The site on this DUF3883 domain-containing protein from Bacillota poses a mixed chemical problem. Its helices offer leucine, isoleucine, cysteine and phenylalanine side chains, with acidic and basic groups close by. A binder has to cover the greasy surface while giving partners to any charges it takes out of water.

Target sequence: MNDLLQDYIEELKKIDTIEKYETFIPKLNEMLQQEAYSAEIIQEVRCREAYLTNRFSKESATHNMLKAKEKLIFYLNSILRESDECLLQKTQFYIEKYLNNFYSFLEELREVSPHKRASLKAENLQEIRIENEYDLQHLLFAALKPLCLDARKEVTEDSGIGAIRSDIKIPSANTIIEAKCTRKTMNLKRLTEEIEADIVHYDADYIFFYIYDREKIIKDKYTFEICFNRKFDGKVVKVVILQPVNM

Starting nanobody (VHH): EVQLVESGGGVVQPGRSLRLSCAASGFTFSNYMMHWVRQAPGKGLEWIGNILLSGGADYNPSLKSLVTISRDDSTNTLYLQMNSLRAEDTAIYYCARAQHEPLPAPNPLDGLAYWGKGTLVTVSS

The predicted pose of the binder on its target:
């Protein structure tokens, strides 16, 4: 949608004659209808595409067309800006909803028995476990792919901090999801230090931390969320905390 | 019993550099995120930045190129390095401590529970 509108805007910018303009405008209107733009947007385009034809001078009619073209380009660019912002907010909403509901997916996968005639066996599904950040990342990434096909995963070691980073990158949303699994040797200070180091390290507009807190290090989830769910150096950070019952 | 004491202020010429210190006592310094805030004459509080537990820093974007915040947990000391000082940098400089260990402040100014008395920096020829 946005790429197609952008292509039409670039073509419109190149138009310098009335003949080209009159040929292009029906194509633009057809595209807006085929891409299911609202009736309000289509009406606003029609209002802006019109120009006064001057019966005394071809140069005056061309001048009027060029003025209408510039008004139309300005309006079409405003649609792009609003659509891009809205899409990003929807994407962030769905990523957060996915993360908040991810454990329900695991419960259904592991705890609900397959049909007795299925090739999937309950005992095999119950072996799917989260023991460390590598397990967590693998499962998070696999379940995320239907929502975000451009998602990529990697594991890196940061020799300066000694921490292992287990991230999922979503380039189209300028977003990183970092998986954390608490360990018996970890305390709240160590968890905080790891999160802070990742915030500084990652070059993304949005950073989600999925914290699988099996050790129940986080005693006050509300306070933890309030403290981390904010901007750090222009980066929007959100934490999602899961404290599984079966520890 | 929580005490924060700033030092290193004074009169400096434009273009020079200055390092401020904040001596902390009465709490486990290494468990808290620490902040620098300033107030120019007749103006409101301006957050400069904070030093994270990991050693990284989170700066006010408007000041990021001019300042460096560091900490020394062995001496319980917070530092503010300021470079290329200008007249508009004239202010009282405060260090402050976050409310909750070992967590960041929810809002840079709204989550600061303890403040020093400040040190005056005057930039003039």
């Amino acid at each position: 949608m946005n790429d197609l509108l952008q292509d039409y805007i670039e073509e419109l910018k190149k138009i310098d004659t009335i003949e080209k303009y009159e040929t292009f405008i029906p194509k633009l209107n057809e595209m807006l209808q085929q891409e299911a733009y609202s009736a309000e947007i289509i009406q606003e385009v029609r209002c802006r595409e019109a120009y006064l034809t001057n019966r005394f001078s071809k140069e005056s009619a061309t001048h009027n067309m060029l003025k209408a073209k510039e008004k139309l380009i300005f309006y079409l660019n405003s649609i792009l800006r609003e659509s891009d912002e809205c899409l990003l907010q929807k994407t962030q909403f769905y990523i957060e909803k996915y993360l908040n509901n991810f454990y329900s997916f695991l419960e259904e996968l592991r705890e609900v028995s397959p049909h007795k005639r299925a090739s999937l066996k309950a005992e095999n599904l119950q072996e799917i476990r989260i023991e460390n950040e590598y397990d967590l990342q693998h499962l998070l990434f696999a379940a995320l792919k239907p929502l975000c096909l451009d998602a990529r995963k990697e594991v890196t070691e940061d020799s300066g901090i000694g921490a292992i980073r287990s991230d999922i990158k979503i380039p189209s949303a300028n977003t990183i999801i970092e998986a954390k699994c608490t360990r018996k040797t970890m305390n709240l200070k160590r968890l905080t230090e790891e999160i802070e180091a990742d915030i500084v390290h990652y070059d993304a507009d949005y950073i989600f931390f999925y914290i699988y807190d099996r050790e129940k290090i986080i005693k006050d989830k509300y306070t933890f969320e309030i403290c981390f769910n904010r901007k750090f150096d222009g980066k929007v950070v959100k934490v999602v905390i899961l404290q599984p019952v079966n520890m | 019993e929580v005490q924060l004491v700033e030092s290193g202020g004074g009169v400096v010429q434009p273009g020079r550099s200055l390092r401020l210190s904040c001596a902390a006592s009465g709490f486990t310094f290494s468990n808290y995120m620490m902040h620098w805030v300033r107030q120019a004459p007749g103006k409101g509080l301006e957050w400069i930045g904070n030093i994270l537990l990991s050693g990284g820093a989170d700066y006010n974007p408007s000041l990021k190129s001019l300042v460096t915040i560091s900490r020394d947990d062995s001496t319980n000391t917070l530092y503010l390095q300021m470079n290329s000082l200008r007249a508009e940098d004239t202010a009282i400089y405060y260090c402050a401590r976050a409310q909750h260990e070992p967590l960041p402040a929810p809002n840079p100014l709204d989550g600061l529970a303890y403040w020093g008395k400040g040190t005056l920096v005057t930039v003039s020829s």

All structures and binding effects here are predictions; none come from measurements. Numbering is sequential along each chain, with no antibody scheme.

At the start, the binder's CDR1 loop meets target K189, CDR2 gathers around target E196, and CDR3 covers the hydrophobic patch. Each step changes the baseline, meaning the best design so far.

## Step 1: S30D/A105Q

Binder S30 grazes target K189, and the backbone of binder A105 hydrogen-bonds to target R230. What happens to binding with S30D/A105Q?

It is predicted to get much weaker, and no reliable pose emerges. Glutamine may crowd the loop near R230, though the two changes aren't separated here.

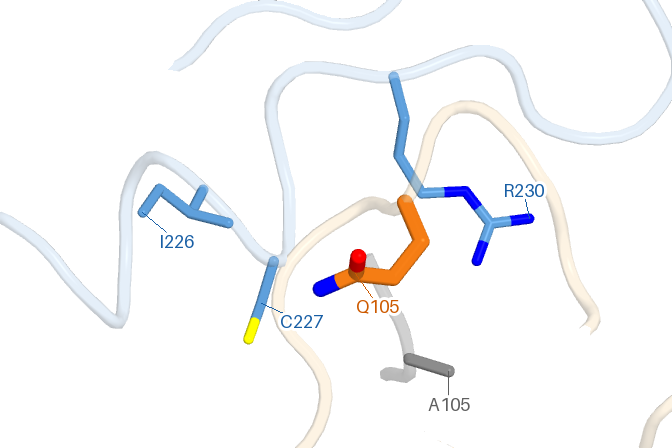
A105Q laid onto the earlier pose near target I226, C227 and R230, with the old side chain gray, the new one orange and target residues blue. Here and below, any dashes link polar atoms that lie close in one sampled model; the text follows the consensus of the predictions, so the two can differ.

## Step 2: L53W/D58F

Binder L53 makes a backbone hydrogen bond to target E196, while binder D58 forms a salt bridge with target R230 and bonds to the backbone of target D233. Is L53W/D58F a gain, a loss or neutral?

A large predicted loss, with no dependable placement of the binder. Phenylalanine cannot replace aspartate's polar bonds, and tryptophan may be too bulky.

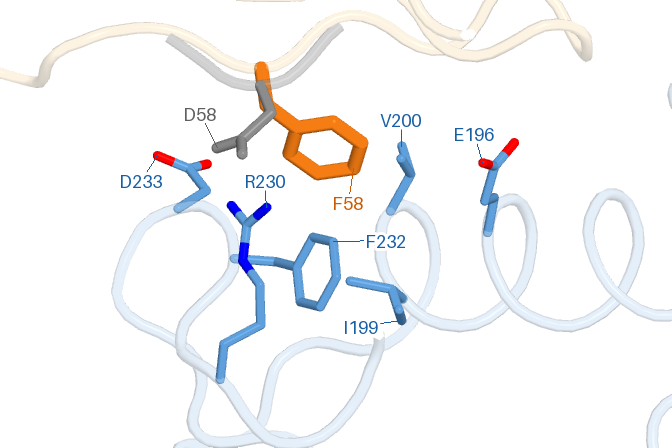
D58F laid onto the earlier pose near target R230, F232 and D233.

## Step 3: S54K/P106V

Binder S54 rests against target E196 and bonds to it through the backbone; binder P106 lies on target I226 and C227. Does S54K/P106V send binding up, down or leave it flat?

Sharply down in the prediction, leaving the pose uncertain. Lysine may not fit serine's small space, or CDR3 may need this proline to hold its shape.

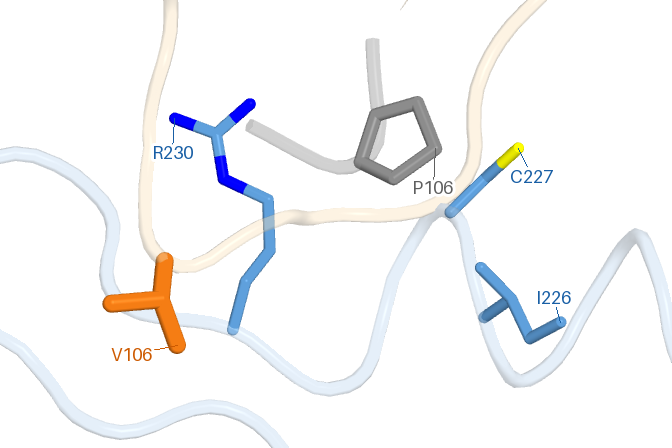
P106V laid onto the earlier pose near target I226, C227 and R230.

## Step 4: P102G

Binder P102 leans on target L188 and K189 and makes a backbone hydrogen bond to target T192. What happens if we go with P102G?

Predicted binding improves, and this becomes the baseline. Glycine gives up the ring's packing but keeps the T192 bond. Binder L103 now reaches target L188, and binder S54 adds a hydrogen bond to target E196. Lifting proline's backbone restriction probably lets the loop settle better.

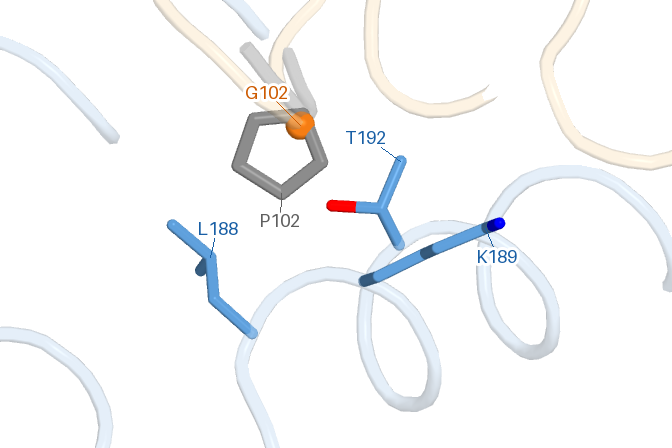
P102G beside target L188, K189 and T192.

## Step 5: S30D/G102H

Binder S30 still only brushes target K189, and binder G102 offers just its backbone bond to target T192. Would you call S30D/G102H a gain, a loss or neutral?

A large predicted gain, and both changes join the baseline. D30 forms a salt bridge with K189, while H102 keeps the T192 bond and lies against target L188 and K189. Histidine plausibly restores packing without proline's constraint, though the credit can't be divided. S30D also appears in step 1, which casts suspicion on A105Q there.

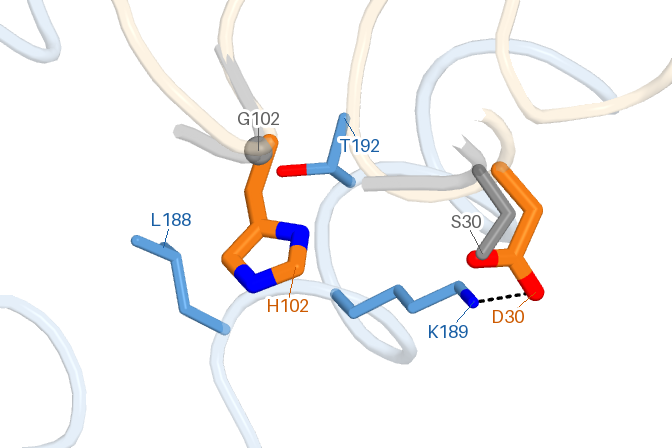
S30D and G102H beside target L188, K189 and T192.

## Step 6: M33Y

In CDR1, binder M33 makes only glancing contact with target T192 and E196. Up, down or flat: where does M33Y take binding?

Far down, as modelled. Tyrosine presses on both residues and hydrogen-bonds to E196, but the pose shifts and binder S54 loses its packing against E196. In these surroundings, fitting the ring seems to cost more than its contacts return.

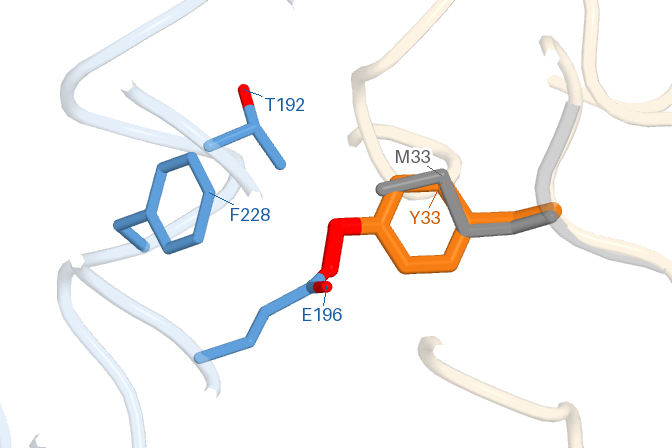
M33Y near target T192, E196 and F228, with the old binder laid onto the new pose.

## Step 7: G56L/L103I

Binder G56 in CDR2 scarcely reaches target V200, and binder L103 sits against target F224 and C227. What does G56L/L103I do to binding?

It gets much weaker in the prediction. Yet L56 packs against V200, and I103 adds target L188 and F228 to leucine's partners. The contacts don't explain this result.

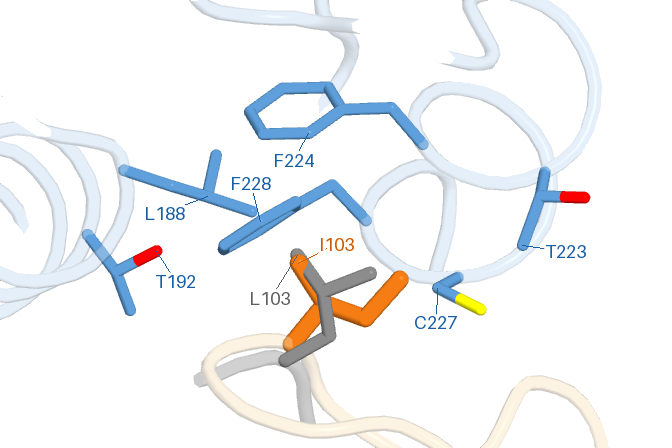
L103I among target L188, F224, C227 and F228.

## Step 8: L52T/L53H

Binder L52 lies against target E196; its neighbor L53 touches target T192 and bonds to E196 through the backbone. Does L52T/L53H count as a gain, a loss or neutral?

A heavy computed loss, without a trustworthy pose. Two more polar side chains may undo the packing that positions CDR2.

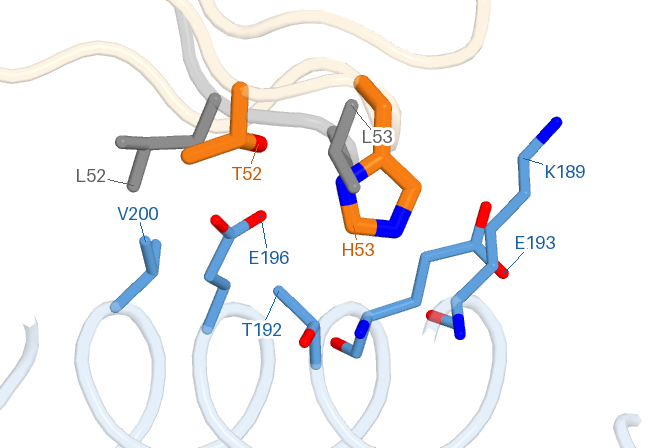
L52T and L53H laid onto the earlier pose near target T192, E193 and E196.

## Step 9: S54E

Binder S54 nestles against target E196 and A197, with its backbone bonded to E196. Does binding go up, down or stay flat with S54E?

Predicted binding drops steeply, and no convincing complex forms. The likely cause is a longer, negatively charged side chain forced beside the target's own glutamates.

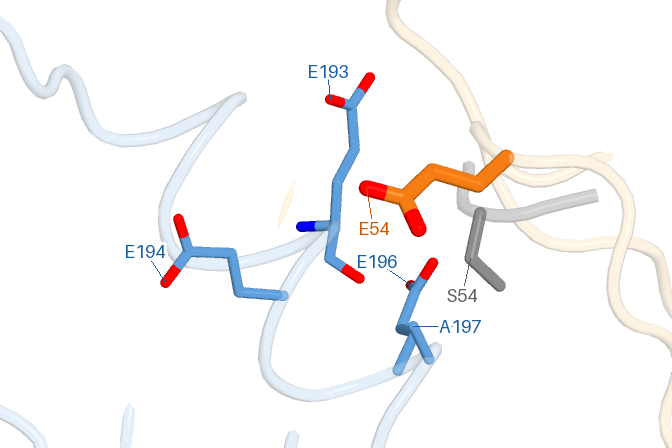
S54E laid onto the earlier pose near target E193, E194, E196 and A197.

## Step 10: L52R/P104I

Binder L52 contacts target E196, and binder P104 fits against target C227, F228 and F232. What happens with L52R/P104I?

Modelled binding gets far weaker, and the pose is unresolved. Arginine could in principle pair with E196, but its bulk, the loss of the proline ring, or both may outweigh any attraction.

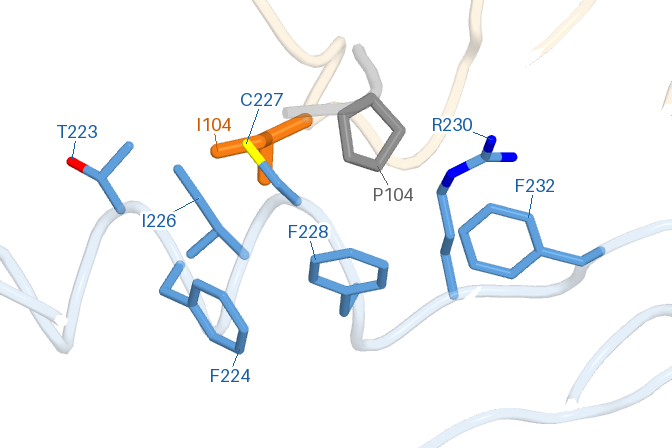
P104I laid onto the earlier pose near target C227, F228 and F232.

## Step 11: G56M/P106Y

Binder G56 skims target V200, while binder P106 covers target I226 and C227. Gain, loss or neutral for G56M/P106Y?

A large predicted loss. M56 reaches target V200 and F232, and Y106 keeps I226 and makes a backbone hydrogen bond to target R46. However, the C227 contact goes, as does the bond from binder A105 to target R230. Tyrosine may displace this stretch of CDR3, though methionine could share the blame.

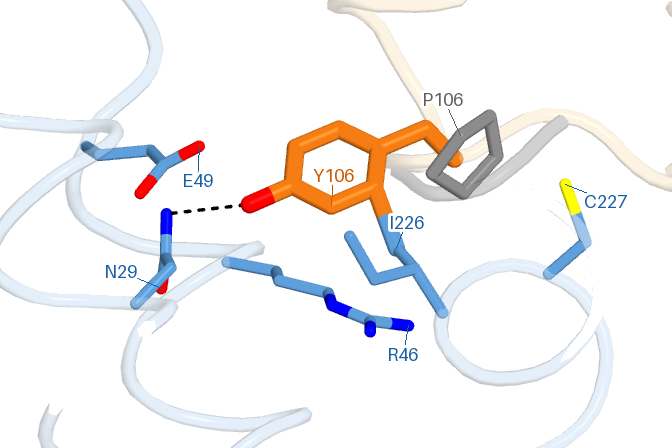
P106Y near target R46, I226 and C227, with the old binder laid onto the new pose.

## Step 12: L52I

Binder L52 rests on target E196, and isoleucine merely moves its branch one carbon nearer the backbone. Is binding up, down or flat with L52I?

Far down by prediction, with no reliable pose. Since size and greasiness hardly differ, shape is the likely problem: a branch so near the backbone may crowd CDR2.

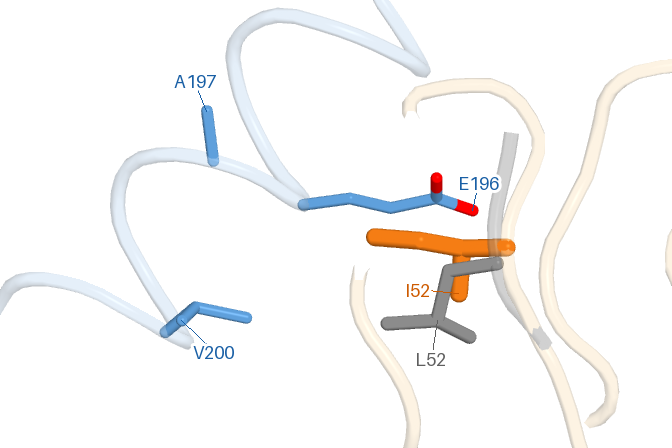
L52I laid onto the earlier pose near target E196, A197 and V200.

## Step 13: P104H

Binder P104 occupies the patch formed by target C227, F228 and F232. How does binding respond to P104H?

It is expected to weaken greatly, and the binder can't be placed with confidence. A larger, polar ring probably suits this greasy spot poorly, and proline may also set the loop's bend.

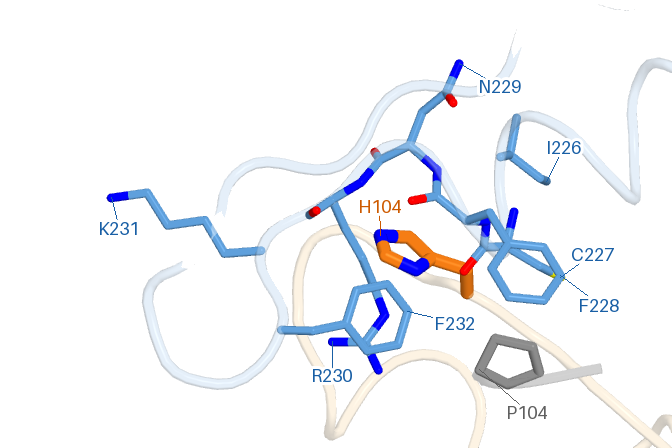
P104H laid onto the earlier pose near target C227, F228 and F232.

## Step 14: M33Y/L52M

In the baseline, still that of step 5, binder M33 lightly touches target T192 and E196, and binder L52 packs against E196. Is M33Y/L52M a gain, a loss or neutral?

A predicted gain, and both changes are kept. Y33 and M52 both lie against E196, and Y33 hydrogen-bonds to it. Binder L103 regains target L188, while binder S54 loses its packing on E196.

Only L52M separates this variant from step 6, so flexible, unbranched methionine may make room for the tyrosine where leucine cannot. Its effect without Y33 is untested.

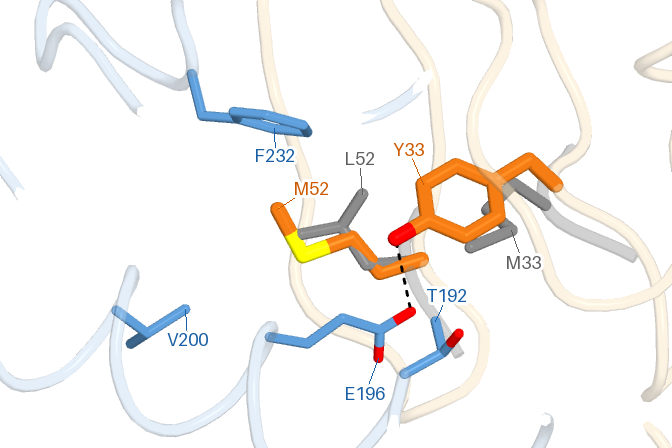
M33Y and L52M near target T192, E196, V200 and F232.

## What the target wants

The best design overall carries S30D/M33Y/L52M/P102H. It is predicted to bind far better than the start, with a confidently modelled interface.

Final sequence: EVQLVESGGGVVQPGRSLRLSCAASGFTFDNYYMHWVRQAPGKGLEWIGNIMLSGGADYNPSLKSLVTISRDDSTNTLYLQMNSLRAEDTAIYYCARAQHEHLPAPNPLDGLAYWGKGTLVTVSS

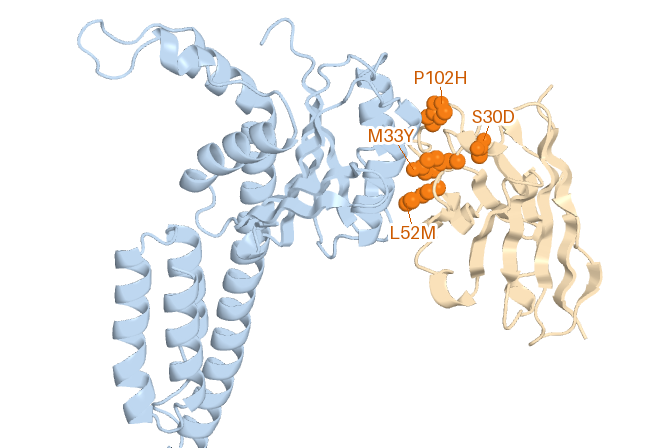
The final complex, with the target pale blue, the binder pale orange and side chains that differ from the start as orange spheres.

The predictions favor a binder that answers the target's charges: D30 and N31 for target K189, D58 for target R230, and framework K64 for target D233. Around target E196, they favor backbone hydrogen bonds from binder L53 and a small, neutral S54, plus Y33 when M52 accompanies it.

Over the hydrophobic patch, they favor keeping binder L103, P104 and P106, with a small A105 whose backbone reaches target R230. Binder position 102 appears to prefer freedom from proline, with histidine supplying packing against target L188 and K189.

The clearest things to avoid in the binder are an acid at 54, a branch next to the backbone at 52, histidine at 104, and Y33 alongside L52. Larger residues at 53, 56, 58, 105 and 106 also fare poorly in the predictions, though only paired changes test them. At this site, extra contacts appear to help only when the loops can accommodate them.